The binder covered a largely hydrophobic stretch of one helix, and the loop that follows it, on a bacterial pterin-binding domain-containing protein. All structures and binding effects described here were computed, not measured.

Target sequence: MAGKIKMIIDRIVEVKTNGVTSLVPMTKAKLILIGINPLKYDETTADDPDIIDKLIKYAKESGIEIASK

Starting binder, a 94-residue minibinder: SSEFRRYLLAFARGDDDFKSPREAAEAIKRLVTPFGDEKIEEAADRFVEAVDDGEDKAIEALRNLVRAVEKAKDDPEVGRLLAEALEQLIRELQ

Backbone model:
């Protein structure tokens, strides 16, 4: 299974920026603070459950609910 | 003033609950600290200090921080992302 990390990152950025594209670089950059380099992940990246759990927790702290499957 | 453009636009719209412009500047310093680069850390320290010297001095120090991050030798892709993020912030402060 692959690509879920990128999809979650994209969802977090989409919600936090809320259509304000000038906020996209900063919103991505803040993931580095929690140890997530957003530039490492694409649609072929394996679904590492530890990274996914970290992203889901981070999203939840911001009121973002990520569907788990 | 504008409380240094309202805590650096509520630390770039994370809507952080800062109590002062200095706290927002320290959050920016933490953002660049993982590089562990001495020049970046010096530029970040100068930015935090410059916040107390007025908005114009703080923006100048923030531009210097961007230049230091752009020259990062470790993880240049991350350096470009951080520089882009900080450049966008500077544009919105002016």
């Amino acid at each position: 299974m692959a690509g879920k990390i990128k999809m979650i990152i994209d969802r977090i950025v989409e919600v936090k920026t809320n259509g304000v594209t000038s906020l996209v670089p900063m919103t991505k950059a803040k993931l580095i603070l929690i140890g997530i380099n957003p530039l490492k992940y694409d649609e072929t990246t394996a679904d590492d459950p530890d990274i996914i759990d970290k992203l889901i927790k981070y999203a939840k702290e911001s009121g973002i609910e990520i569907a788990s499957k | 003033s504008s409380e240094f453009r309202r805590y650096l636009l509520a630390f770039a719209r994370g809507d952080d609950d800062f109590k002062s412009p200095r706290e927002a500047a320290e959050a920016i310093k933490r953002l660049v600290t993982p590089f562990g680069d001495e020049k970046i850390e010096e530029a970040a320290d100068r930015f935090v200090e410059a916040v107390d010297d007025g908005e114009d001095k703080a923006i100048e120090a923030l531009r210097n921080l961007v230049r230091a991050v752009e020259k990062a030798k470790d993880d240049p892709e991350v350096g470009r992302l951080l520089a882009e993020a900080l450049e966008q912030l500077i544009r919105e402060l002016q």

The target's helical patch ran from S22 to L33, and its loop added N37, P38 and L39. The binder met this surface with helix 4, L31 of helix 1, and a loop carrying F11, A12 and R13. Each round was compared with the incumbent, the best design up to that point.

## Round 1: A85G

A85G lowered predicted affinity. In helix 4, the alanine methyl group had rested against target P25 and M26, which glycine only grazed. Binder L86 picked up M26, but apparently could not make up for the lost packing or glycine's poor helix propensity.

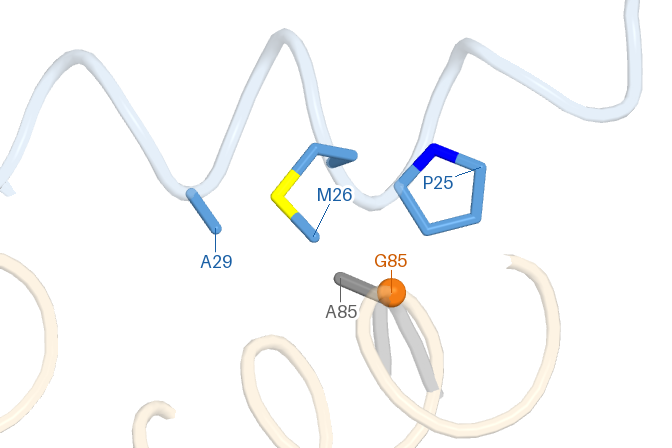
A85G beside target P25, M26 and A29, with the old side chain gray, the new one orange and target residues blue. In every panel, a dashed line is a polar contact in that particular model; only those that persist from model to model count as bonds in the text.

## Round 2: L81Y

With L81Y, the modelled interaction got much weaker. The leucine in helix 4 had nestled among target P25, K28, A29, P38 and L39. Tyrosine hydrogen-bonded to the P25 backbone but lost P38, while binder E84 left P25 and Q88 shifted from S22 to P25. The ring may have unsettled the seating of the helix.

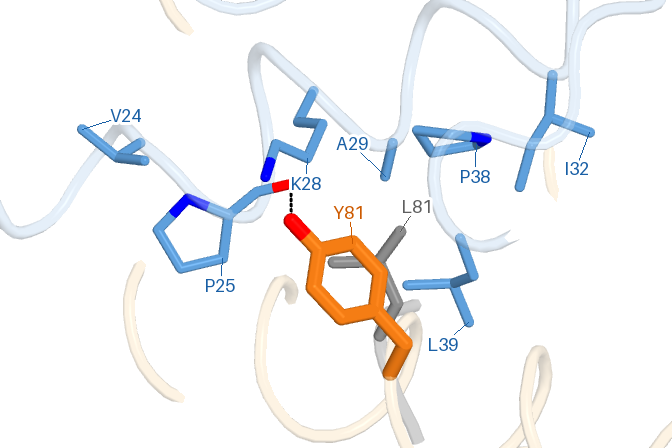
L81Y among target P25, K28, A29, P38 and L39.

## Round 3: A12F+R30F+A85S+L86W

Predicted affinity fell sharply for A12F+R30F+A85S+L86W. No reliable binding arrangement emerged. Binder A12, A85 and L86 had all lain near target M26, and R30 near L33, so crowding by the new aromatic rings was plausible, though no single substitution could be blamed.

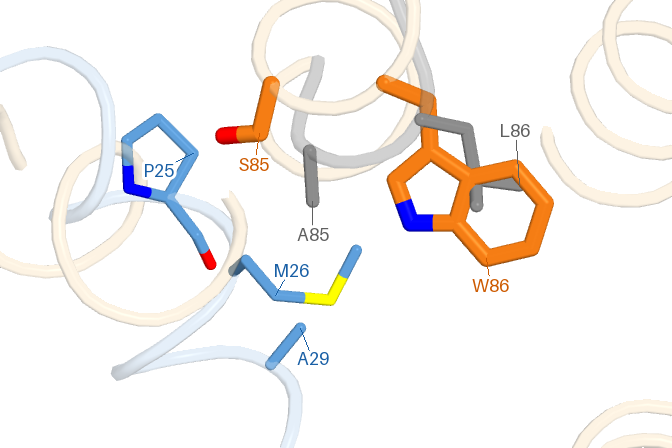
A85S and L86W laid onto the incumbent's pose, near target P25, M26 and A29.

## Round 4: A85F

A85F made the modelled interaction far weaker, and the binder could no longer be placed with confidence. The space against target P25 and M26 that had held a methyl group probably could not take a phenyl ring.

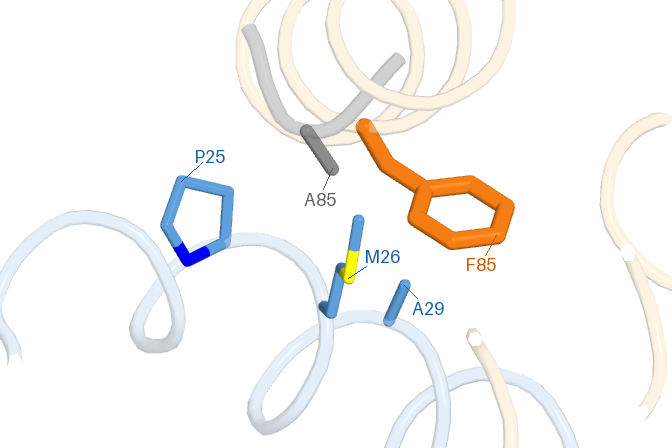
A85F next to target P25, M26 and A29.

## Round 5: F11R+A12W+Q88H+E92L

For F11R+A12W+Q88H+E92L, predicted affinity was much lower and the docking uncertain. Binder F11 had contacted target K30, A12 had touched M26, and Q88 and E92 had met S22. Arginine near lysine could be repulsive, and leucine could not keep E92's hydrogen bond, but these possible costs were not separated.

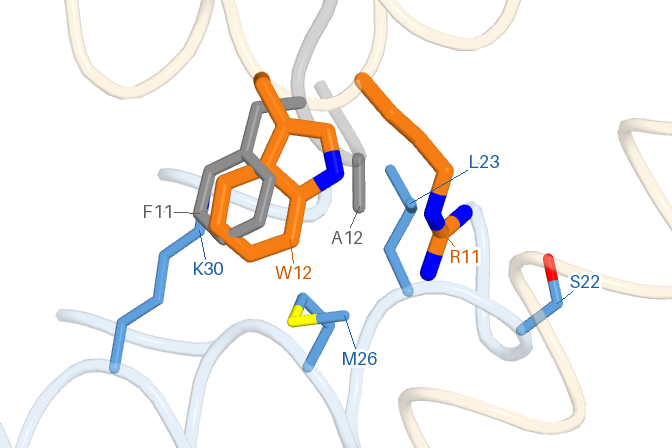
F11R and A12W laid onto the incumbent's pose, by target L23, M26 and K30.

## Round 6: R13Q+D16E+E77A+V78E

R13Q+D16E+E77A+V78E decreased predicted affinity. Binder Q13 kept target L23, the longer E16 formed a salt bridge with target K30, and A77 stayed peripheral. E78 reached target N37 but put a charge beside hydrophobic I32, while binder L81 traded P25 and L39 for I32. Those changes may have outweighed the salt bridge.

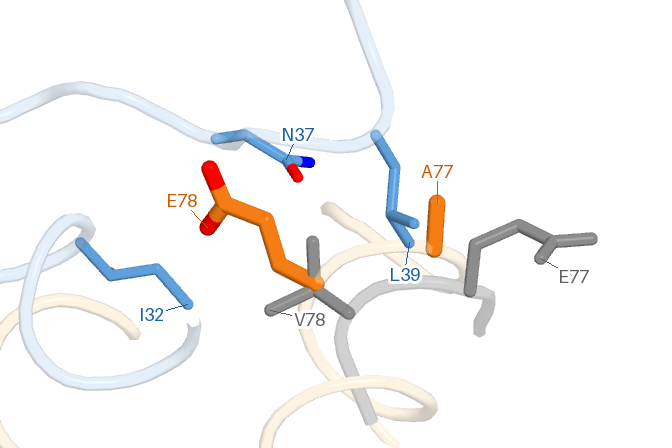
V78E and E77A near target I32, N37 and L39.

## Round 7: L81W

The modelled interaction got weaker with L81W. Tryptophan gained target I32 but lost P25, as did binder E84, and new contacts from the binder's loop did not compensate. Both aromatics thus seemed to fit less well than leucine, although size alone could not explain why tyrosine fared worse.

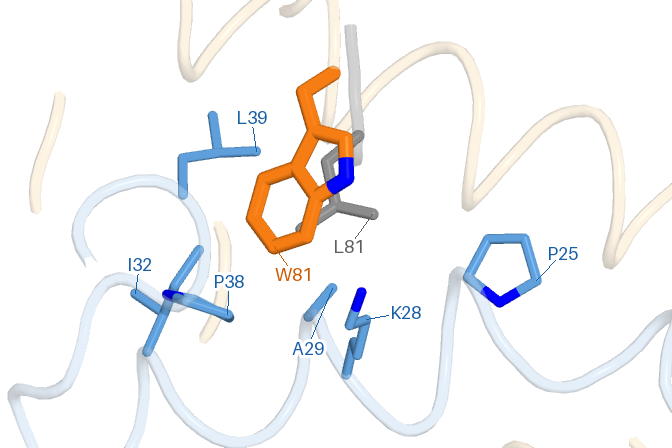
L81W among target P25, K28, I32, P38 and L39.

## Round 8: R13E

R13E left predicted affinity essentially unchanged. Either side chain lay against target L23, suggesting that this loop contact relied on the carbon stem and not the charged tip. The starting design remained the incumbent.

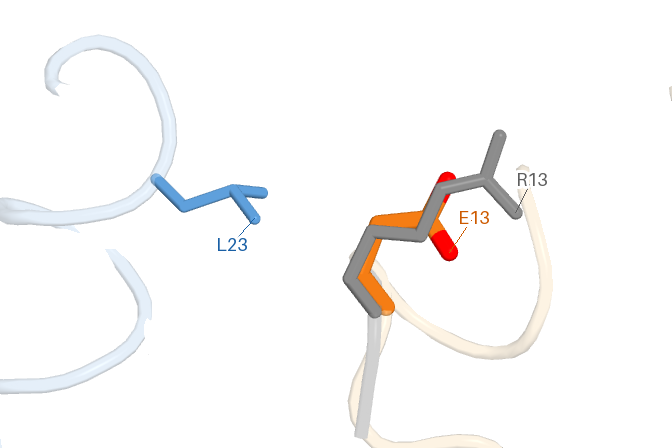
R13E beside target L23.

## Round 9: A27M

Predicted affinity increased with A27M. The alanine in helix 1 had made no lasting contact, whereas methionine reached target L33, probably burying more hydrophobic surface with its long, flexible side chain. Binder D16 also formed a salt bridge with target K30. This design became the incumbent.

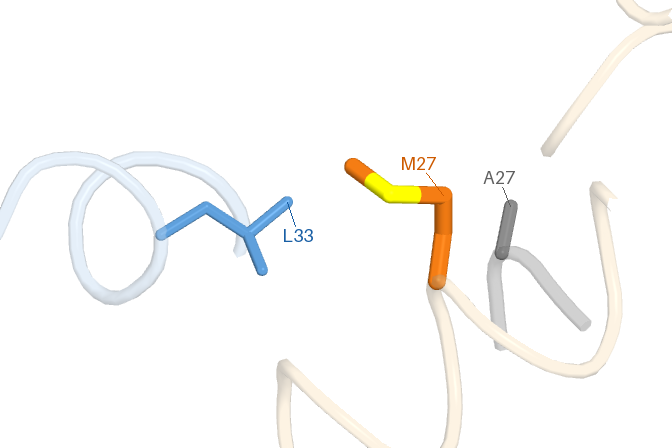
A27M beside target L33.

## Round 10: F4V

After F4V, the modelled interaction was about as strong as before. Neither residue at this position near the binder's N-terminus made steady contact with the target, and the substitution was not kept.

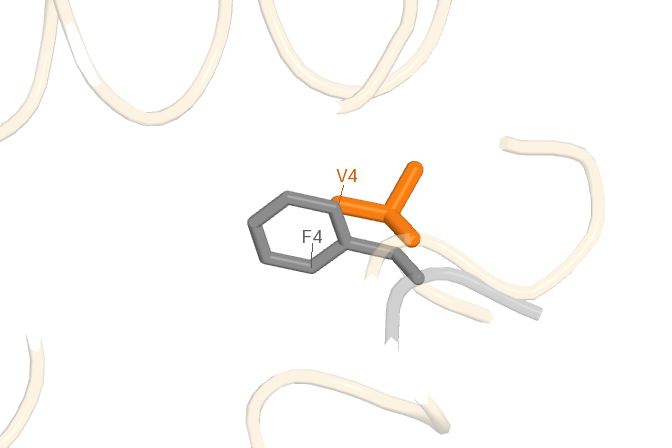
F4V, with no target residue close enough to be drawn.

## Round 11: A12L+R22E+E41D+L82I

A12L+R22E+E41D+L82I gave higher predicted affinity. In the loop, L12 kept target M26 and extended to L23, and neighbouring F11 now touched M26 too. Binder I82 retained target I32, while E22 and D41 made no lasting contact. Fuller hydrophobic cover from L12 was the likeliest explanation, though it was not tested alone. All four substitutions entered the new incumbent.

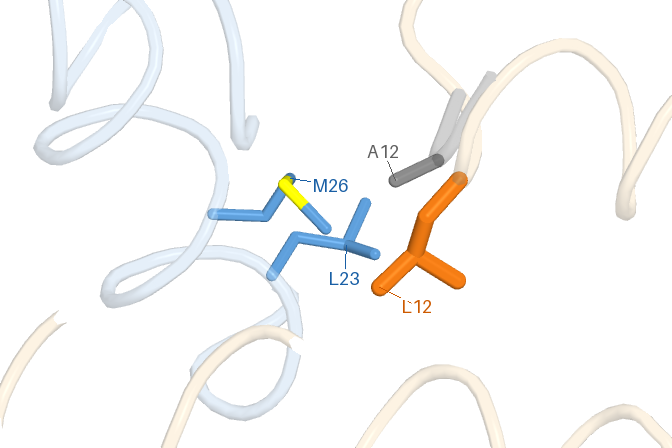
A12L against target L23 and M26.

## Round 12: L86H

L86H weakened the modelled interaction greatly and left no dependable pose. The leucine had only brushed target M26, so its contacts did not explain the loss. It may have helped hold helix 4 against the binder's core, a role poorly suited to polar histidine.

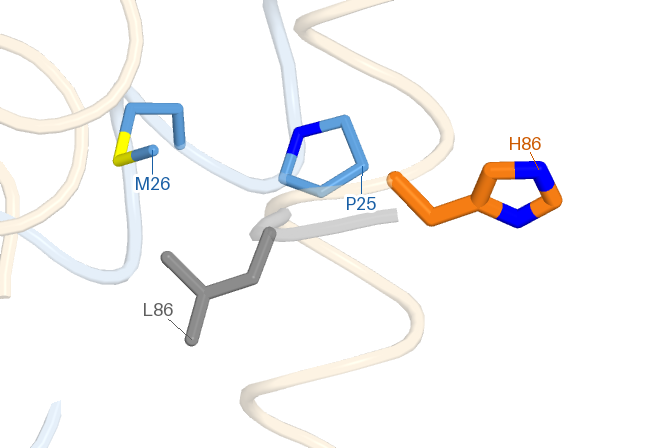
L86H laid onto the incumbent's pose, near target P25 and M26.

## Round 13: L31T

Predicted affinity dropped steeply with L31T. The leucine in helix 1 had covered target A29 and L33, but threonine held only L33. Being shorter and more polar, it probably left a gap in the hydrophobic interface.

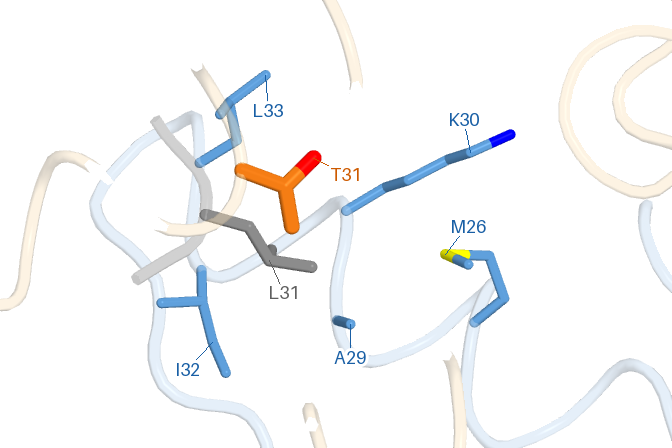
L31T facing target A29, I32 and L33.

## Round 14: L31Y

L31Y also gave far lower predicted affinity. Tyrosine touched target K30 and L33 but, like threonine, lost A29. The binder's D16 salt bridge disappeared, M27 left target L33, and V78 replaced I82 against target I32. The position seemed to need leucine's shape and nonpolar character, since extra bulk did not help.

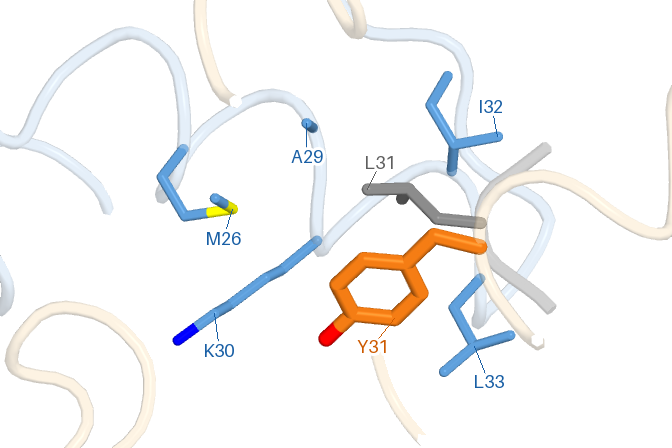
L31Y facing target A29, K30 and L33.

## Round 15: E77A+E84T+A85Q+Q88F

With E77A+E84T+A85Q+Q88F, the modelled interaction got far weaker, and no trustworthy complex emerged. Binder E84, A85 and Q88 had lined target S22, P25 and M26, while E77 had skimmed L39. Glutamine in the tight space at 85 was a reasonable suspect, but the other substitutions could have contributed.

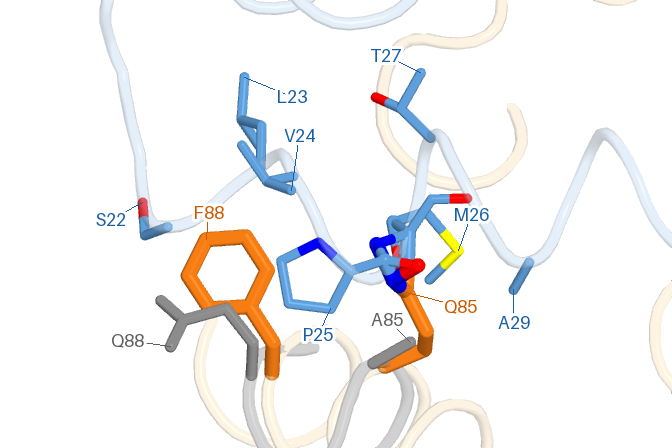
A85Q and Q88F near target S22, P25 and M26.

## Round 16: F11L+L12E+G14N+Q88R

Predicted affinity was lower for F11L+L12E+G14N+Q88R. Binder L11 and E12 preserved the old contacts, N14 hydrogen-bonded to target T27, K30 and the K16 backbone, and R88 added target P25. Holding charged E12 against hydrophobic target L23 and M26 may have cost more than these additions returned, though that effect was not isolated.

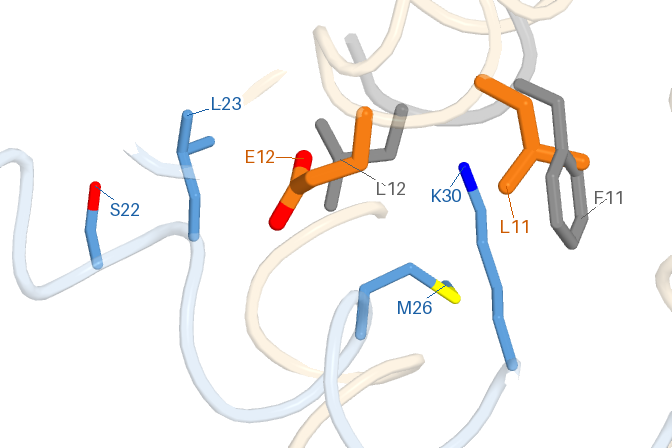
F11L and L12E by target L23, M26 and K30.

## Round 17: A85L

A85L decreased predicted affinity substantially. Leucine still touched target P25 and M26, but binder F11 lost its packing and backbone hydrogen bond with target K30, and L12 lost L23. Despite new hydrogen bonds from binder G14 and Q88, the added bulk appeared to lever the binder out of its fit.

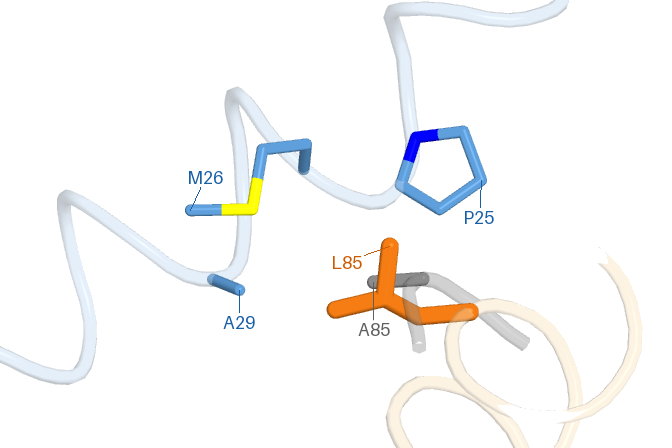
A85L against target P25, M26 and A29.

## Round 18: G14H

G14H made no clear difference to predicted affinity. Where the loop glycine had just reached target K30, histidine lay against K16, T27 and K30 and hydrogen-bonded to the last two. These polar contacts may only have replaced interactions with water, and the incumbent stayed.

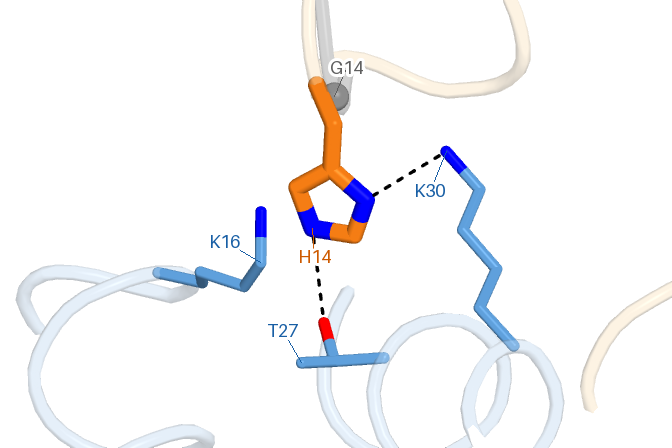
G14H near target K16, T27 and K30.

## The final design

The best design came from round 11 and carried A12L+R22E+A27M+E41D+L82I. Its predicted affinity was much higher than that of the starting binder, and its interface was modelled with confidence.

Final sequence: SSEFRRYLLAFLRGDDDFKSPEEAAEMIKRLVTPFGDEKIDEAADRFVEAVDDGEDKAIEALRNLVRAVEKAKDDPEVGRLIAEALEQLIRELQ

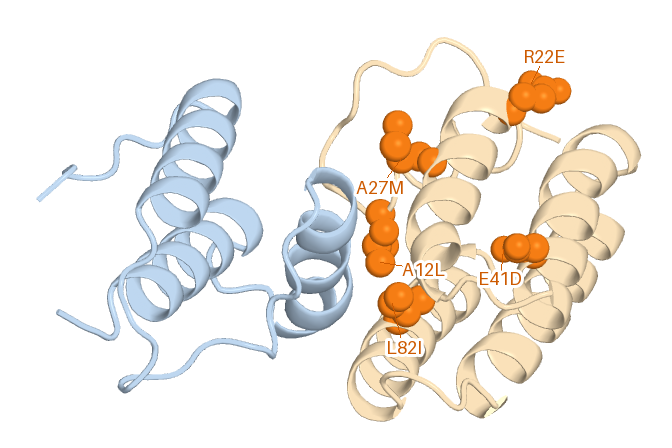
The final complex, with the target pale blue, the binder pale orange and side chains that differ from the start as orange spheres.

## What the target wanted

The predictions favored closely fitted aliphatic side chains along the target helix. Binder position 85 needed alanine against target P25 and M26, with glycine apparently too small and leucine or phenylalanine too large. Leucine was preferred at 81, among target P25, K28, A29 and L39, and at 31, over target A29 and L33. Leucine at 86 also mattered despite little direct contact.

Around these positions, the predictions favored extending hydrophobic cover, with methionine at 27 reaching target L33 and, less certainly, leucine at 12 spanning target L23 and M26. Binder F11 and D16 held target K30, and I82 covered target I32. Positions 4, 13 and 14 tolerated the single substitutions tried.

The choices to avoid were aromatic rings at 31, 81 or 85, polar replacements at 31 or 86, and probably charges against the target's hydrophobic side chains. In these models, added hydrogen bonds did not rescue a design whose packing had been disturbed.